Client: The site on my target, an NlpE C-terminal OB domain-containing protein from an unclassified Acidovorax, mixes small alanines with aromatic and charged side chains. How can a binder cover the greasy parts while satisfying the polar ones?

The target: MRWPAMGMAAGLACVLSGCALTGAAGYPPSASRVLAVPADLPTPRLFDCAAASLARMSEASSAWPGIMRRDDAQGLLESGHFPEWNRSGFRMRIERPPGGGEATLTLKAGGAYLADLGAAQAMNDFEAVLRPCIGAAGGGRTQG

My 74-residue starting minibinder: QYEEYVYKKTIGKYRFSALIVKYDDEEEYYVEVWVRNLDEPLASLPKKLTIKYVKTLEEAKELVEKKIKKFLSQ

Computed backbone of the complex, before any changes:
Amino acid sequence: MRWPAMGMAAGLACVLSGCALTGAAGYPPSASRVLAVPADLPTPRLFDCAAASLARMSEASSAWPGIMRRDDAQGLLESGHFPEWNRSGFRMRIERPPGGGEATLTLKAGGAYLADLGAAQAMNDFEAVLRPCIGAAGGGRTQG
Amino acid sequence: QYEEYVYKKTIGKYRFSALIVKYDDEEEYYVEVWVRNLDEPLASLPKKLTIKYVKTLEEAKELVEKKIKKFLSQ
Repeated sequence: MRWPAMGMAAGLACVLSGCALTGAAGYPPSASRVLAVPADLPTPRLFDCAAASLARMSEASSAWPGIMRRDDAQGLLESGHFPEWNRSGFRMRIERPPGGGEATLTLKAGGAYLADLGAAQAMNDFEAVLRPCIGAAGGGRTQG
Repeated sequence: QYEEYVYKKTIGKYRFSALIVKYDDEEEYYVEVWVRNLDEPLASLPKKLTIKYVKTLEEAKELVEKKIKKFLSQ
């Protein structure tokens, strides 16, 4: 096994509490997307889909933390300790204005390896799991 | 300042990713090893093989090799 050396002057240490979550910039990579949501899909149903999707990802990999905050009335769902800057994992925040409309997804990719995999790829994967649920739930005018 | 060593290798259907980091103000090497199954359509579902601190770079490299070898022998 051959190990490439990166050199001793690549950056500065900025974390005292353990695992290095950031490079020289001190902020984990993130991705943000606007999610199209069916006009008649209530926020609680959107967030049920998001919670189910996050549970599925978390069950398959410890890289995906569980939900720490959910407020359907305010249209906010967060996985892991999303506001913290130095937390490991693929942490998701989903925001939807009161009264409905499109949602905004924000994902932070914390952790040395997870940051290298990238927030954009993790976001793509999450959307691929989420969209089928939203599509099925979007027919919520059942009986009609 | 810090030292960083990255190792990535595909063996069969498995992609291994390892990171070794040592900050100048710390005494130990941080070691992180993950594996993902390439047959899994989602790339963001890696399994954690280890996260650990060790005292020397040689120990860190041996730990990475040990975890990869152990995974493949299952």

Consultant: By fitting each side chain to its surroundings. Every structure and effect here comes from prediction, with no binding measured. Each mutant builds on the running best and is compared with it.

Client: How does Glu32Arg change binding?

Consultant: It erodes predicted binding severely, leaving no reliable pose. The binder's Glu32, on strand 3, only grazes target Ala112 and Tyr113. Such light contact hardly explains the loss, though a longer, oppositely charged side chain may not fit.

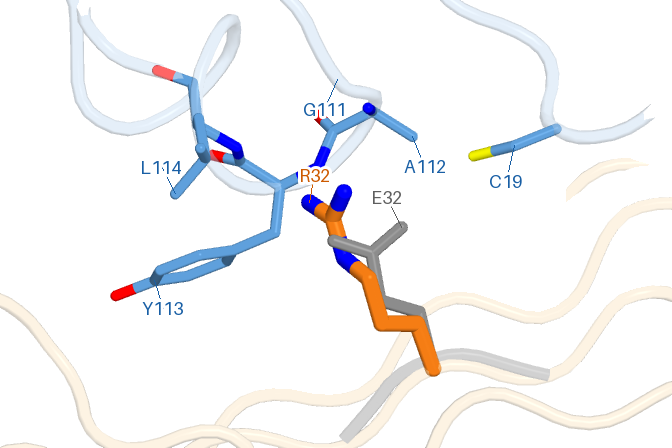
Glu32Arg overlaid on the earlier pose near target Ala112 and Tyr113, with the old side chain gray, the new one orange and target residues blue. Throughout, dashed lines are the polar contacts of just the one model drawn; the text goes by what most predictions agree on, which may be fewer bonds.

Client: Is Ala18Asp + Tyr30Leu a gain or a loss?

Consultant: Seemingly a large loss, with no dependable docking. Neither binder residue, on strands 2 and 3, touches the target steadily beforehand. The swaps might disturb the binder's own fold.

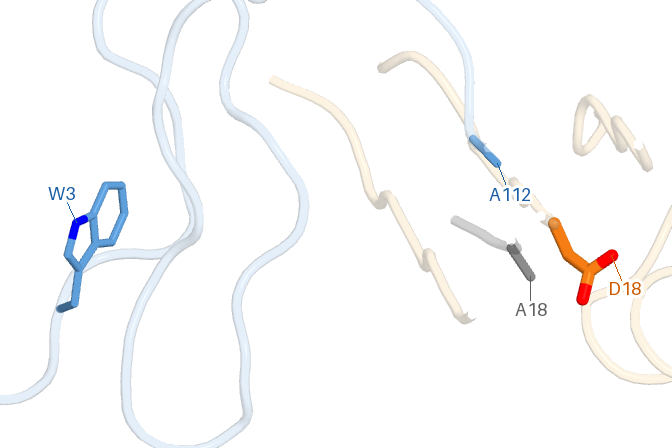
Ala18Asp with target Trp3 and Ala112.

Client: Tell me if Leu45Asn + Glu65Gln compromises binding.

Consultant: Yes, predicted binding is weaker. The binder's loop residue Leu45 rests against target Met57, Ala60 and Ser61, whereas asparagine only brushes Ser61. On the binder's helix, Gln65 loses the glutamate's contact with target Met1, and the pose shifts. A polar amide probably suits the Met57 patch poorly, but either swap could be responsible.

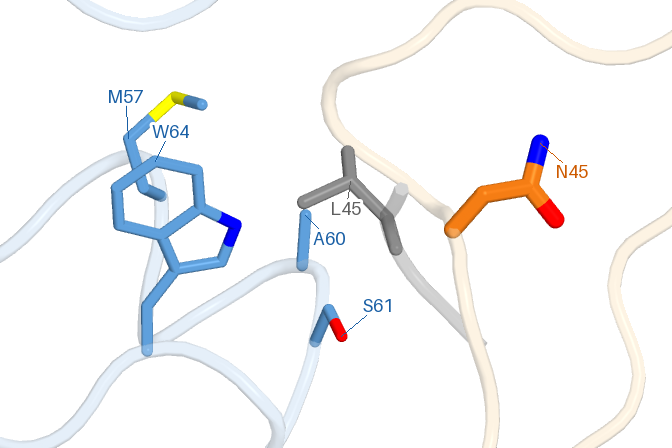
Leu45Asn with target Met57, Ala60, Ser61 and Trp64.

Client: Does Glu32Val + Glu65Ile lose affinity?

Consultant: Yes, predicted affinity falls sharply, and the placement becomes uncertain. Branched hydrocarbons replace two acids, one lying by target Ala112 and Tyr113, the other against Met1. Their effects cannot be separated.

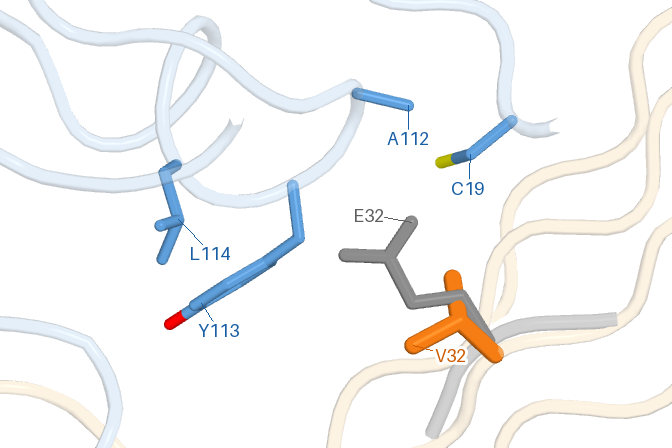
Glu32Val overlaid on the earlier pose near target Ala112 and Tyr113.

Client: Would ordering Leu42Val + Lys61Val give me a better binder?

Consultant: No, a far worse one is expected, with no convincing pose. The binder's Leu42 lies against target Met57 and Asp125, and its Lys61 against Trp3. Valine is shorter than both and may fail to reach.

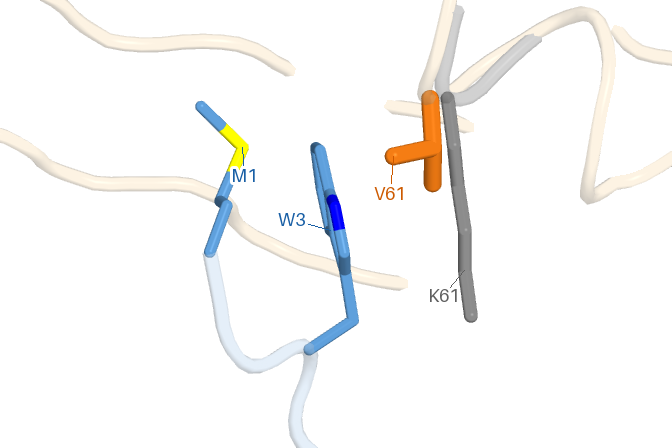
Lys61Val overlaid on the earlier pose near target Met1 and Trp3.

Client: What does Leu19Asp + Glu32Ala do to binding?

Consultant: It badly erodes modelled binding, and no clear pose emerges. The binder's Leu19 covers target Ala112, which Glu32 also skims. A charge beside that methyl group could be costly, as could trimming Glu32.

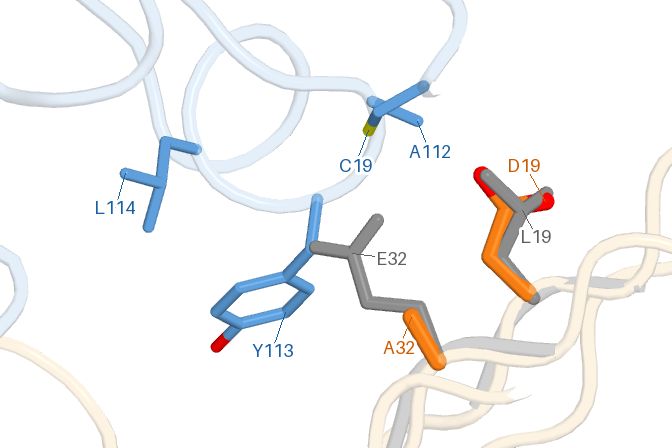
Leu19Asp + Glu32Ala overlaid on the earlier pose near target Ala112 and Tyr113.

Client: Is Tyr30Ile a gain or a loss, in your view?

Consultant: A large predicted loss, without a trustworthy pose. The binder's Tyr30 has no steady target contact here, so contacts offer no explanation. Both mutants that remove this ring fare badly, hinting that it matters.

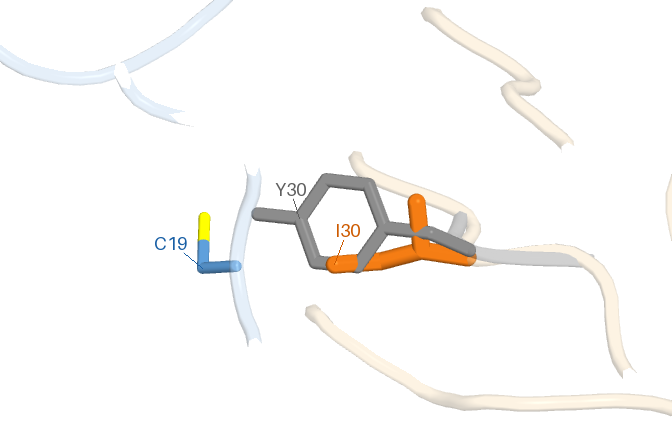
Tyr30Ile overlaid on the earlier pose near target Cys19.

Client: Does Glu65Asp + Phe71Glu compromise binding?

Consultant: It doesn't; it greatly strengthens predicted binding and becomes the running best. Both swaps sit on the binder's helix. Asp65 still touches target Met1, and position 71 has no steady contact before or after. The pose shifts: binder Glu26 gains a salt bridge with target Arg87 and Tyr30 settles against that arginine, while Leu42 leaves target Met57. The benefit looks indirect, and this pair alone cannot show which swap supplies it.

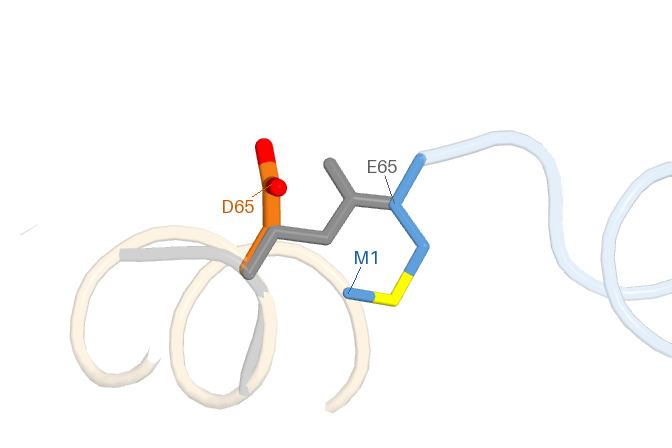
Glu65Asp near target Met1, with the old binder overlaid on the new pose.

Client: Does Tyr23Leu + Arg36Lys lose affinity?

Consultant: Yes, much of the predicted affinity goes, along with any reliable pose. The binder's Tyr23 hydrogen-bonds to the backbone of target Ala24 and leans on Trp85, while its Arg36 forms a salt bridge with Asp116. Leucine lacks the hydroxyl and ring; lysine keeps the charge but changes its geometry. Either could matter.

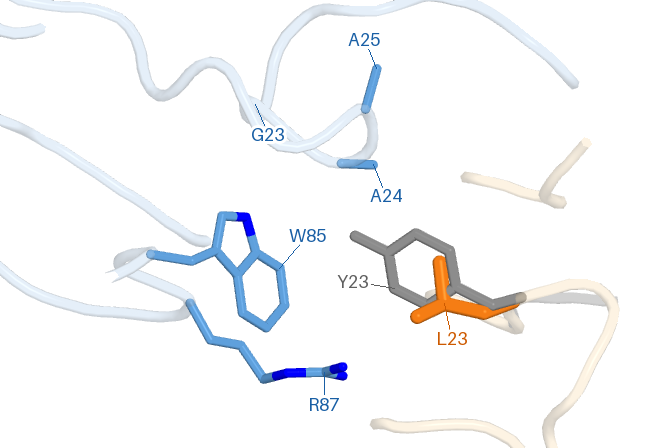
Tyr23Leu overlaid on the earlier pose near target Ala24, Trp85 and Arg87.

Client: Would Glu32Ala + Tyr53Gln be a better binder to order?

Consultant: No, it is predicted to be much worse, with uncertain docking. In the running best, Glu32 hydrogen-bonds to target Ser88 and the Ala112 backbone, and nestles against Gly111 and Ala112. Alanine cannot make those side-chain bonds. Binder Tyr53 only grazes target Arg87, so position 32 is the likelier cause.

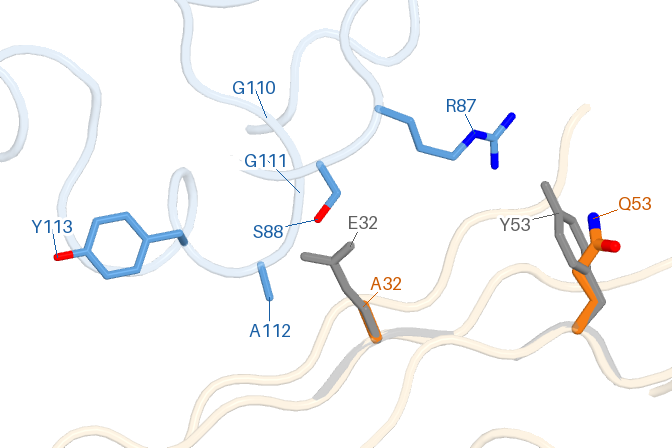
Glu32Ala + Tyr53Gln overlaid on the earlier pose near target Arg87, Ser88 and Ala112.

Client: Explain briefly how Glu32Tyr changes binding.

Consultant: Computed binding drops steeply, and no firm pose remains. A bulky ring probably cannot reproduce the carboxylate's bonds to target Ser88 and Ala112.

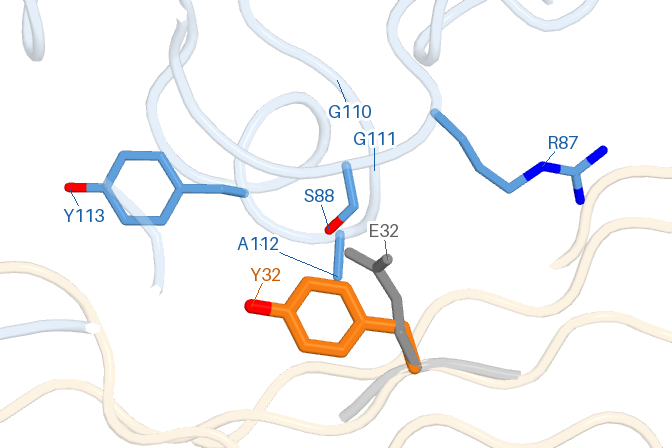
Glu32Tyr overlaid on the earlier pose near target Ser88, Gly111 and Ala112.

Client: Gain or loss for Lys8Ser + Ser44Arg?

Consultant: Seemingly a heavy loss, with no credible placement. The binder's Lys8 hydrogen-bonds to the backbone of target Ala115, which serine may be too short to reach. Its Ser44 tucks among target Trp64, Phe90, Ala122 and Asp125, bonding to Trp64 through its backbone and to Asp125 through both backbone and hydroxyl. Arginine may overfill that space, though neither swap is isolated.

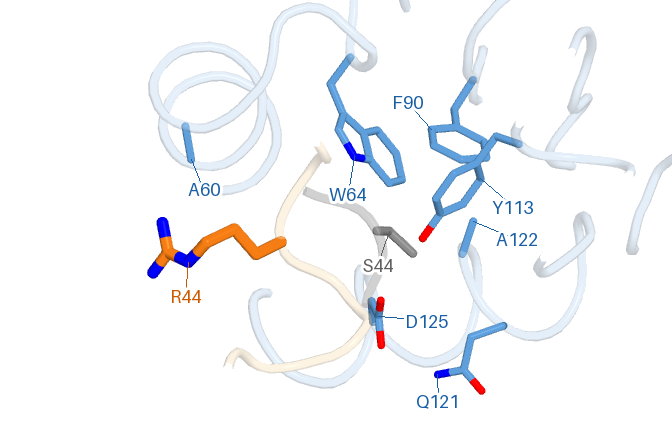
Ser44Arg overlaid on the earlier pose near target Trp64, Phe90, Ala122 and Asp125.

Client: Tell me whether Lys8Glu + Val21Met compromises binding.

Consultant: Yes, severely in the prediction, which finds no dependable pose. Glu8 gives up the amine that bonds to target Ala115 and brings an acid near Asp116. Binder Val21 has no steady target contact, but methionine there could contribute through the fold.

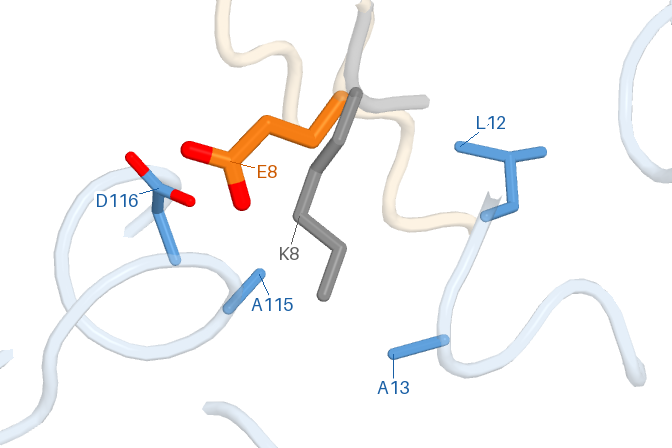
Lys8Glu overlaid on the earlier pose near target Ala115 and Asp116.

Client: Is affinity lost with Glu32Asn?

Consultant: Yes, predicted affinity plunges and the docking is unresolved. Asparagine is polar, but shorter and uncharged. With every replacement faring badly, the spot by target Ser88 and Ala112 appears to need glutamate's reach, its charge, or both.

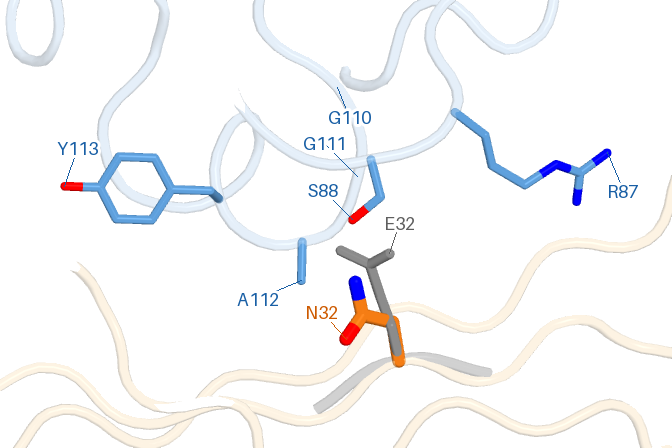
Glu32Asn overlaid on the earlier pose near target Ser88, Gly111 and Ala112.

Client: Would ordering Ser17Val improve on what I have?

Consultant: Yes, it is predicted to be a better binder and becomes the running best. On strand 2, serine's hydrogen bond to target Asp116 gives way to valine's packing against Ala112 and Asp116. The pose shifts, and binder Ser44 stops packing against target Trp64. Covering the alanine plausibly outweighs the lost bond, and valine also suits a strand.

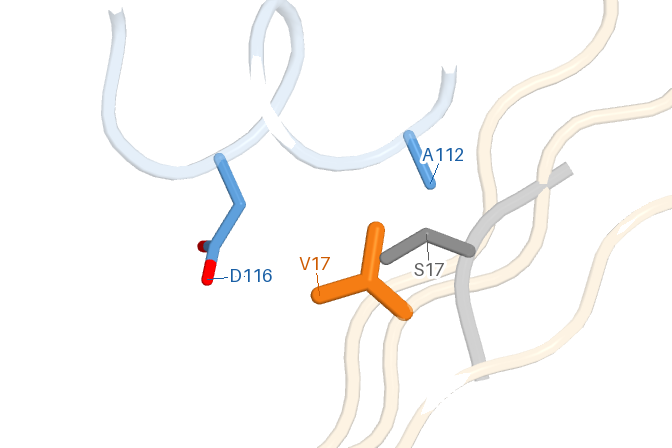
Ser17Val with target Ala112 and Asp116.

Client: How does Glu3Tyr + Trp34Val change binding?

Consultant: It leaves predicted binding about as is, so neither swap is kept. Binder position 3 loses contact with target Met6, and position 34 trades Ala63 for Ala112 and Tyr113. In the shifted pose, binder Tyr53 gains a hydrogen bond to target Arg87, while Ala43 loses touch with Gln121. Gains and losses may cancel.

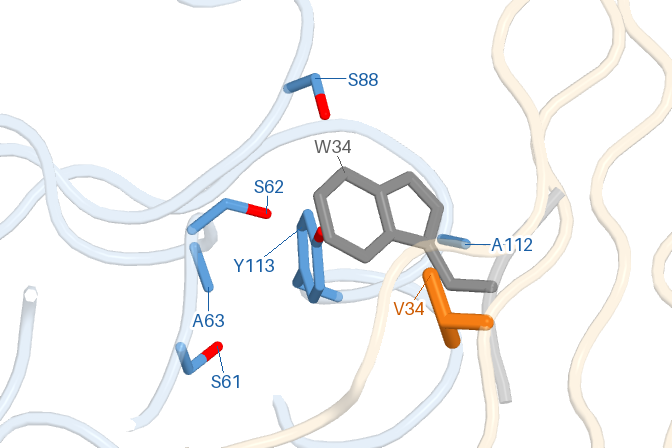
Trp34Val with target Ala63, Ala112 and Tyr113.

Client: And is Glu71Phe a gain or a loss?

Consultant: Seemingly neither; a wash, so Glu71 stays. The pose shifts, but neither side chain touches the target steadily. This reversal suggests that Glu65Asp supplies the earlier gain, although Val17 is now present too.

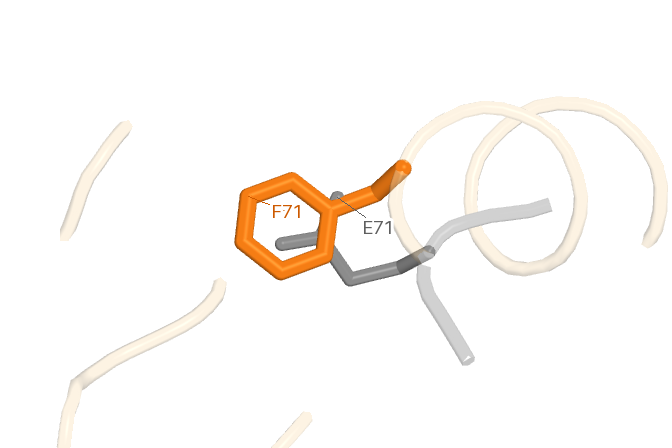
Glu71Phe, with no target residue close enough to draw.

Client: Which design comes out best overall?

Consultant: The one carrying Ser17Val + Glu65Asp + Phe71Glu. It is predicted to bind far better than the start, with a confidently modelled interface.

Its sequence: QYEEYVYKKTIGKYRFVALIVKYDDEEEYYVEVWVRNLDEPLASLPKKLTIKYVKTLEEAKELVDKKIKKELSQ

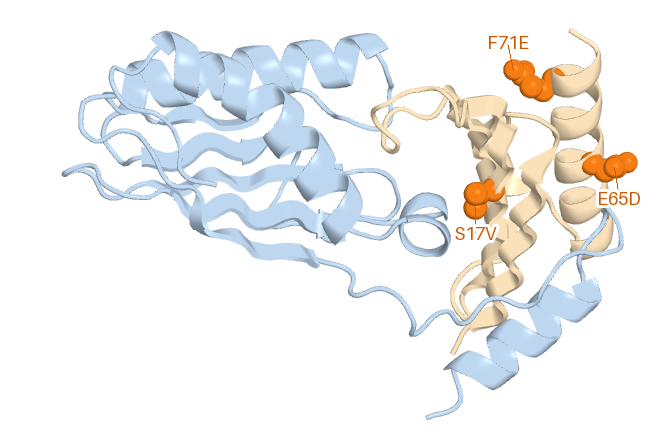
The final complex, with the target pale blue, the binder pale orange and side chains that differ from the start as orange spheres.

Client: So what does this target want from a binder?

Consultant: The predictions favor Glu32 bonding to target Ser88 and Ala112, with hydrophobic Val17 and Leu19 covering that alanine. They favor keeping Tyr30 and Glu26 by target Arg87, and Asp65 on the helix, probably for an indirect effect.

With less certainty, since the evidence comes from paired swaps, they favor Lys8 at the target's Ala115 backbone, Arg36 opposite Asp116 and Tyr23 against Trp85. The same goes for the binder's loop: Leu42 by target Asp125, a small Ser44 bonding to that acid, and greasy Leu45 on Met57 and Ala60.

Binder positions 3, 34 and 71 look more tolerant. The predictions argue against replacing Glu32 or Tyr30 and, more tentatively, against acids at 8 or 19, bulk at 44 and a polar side chain at 45.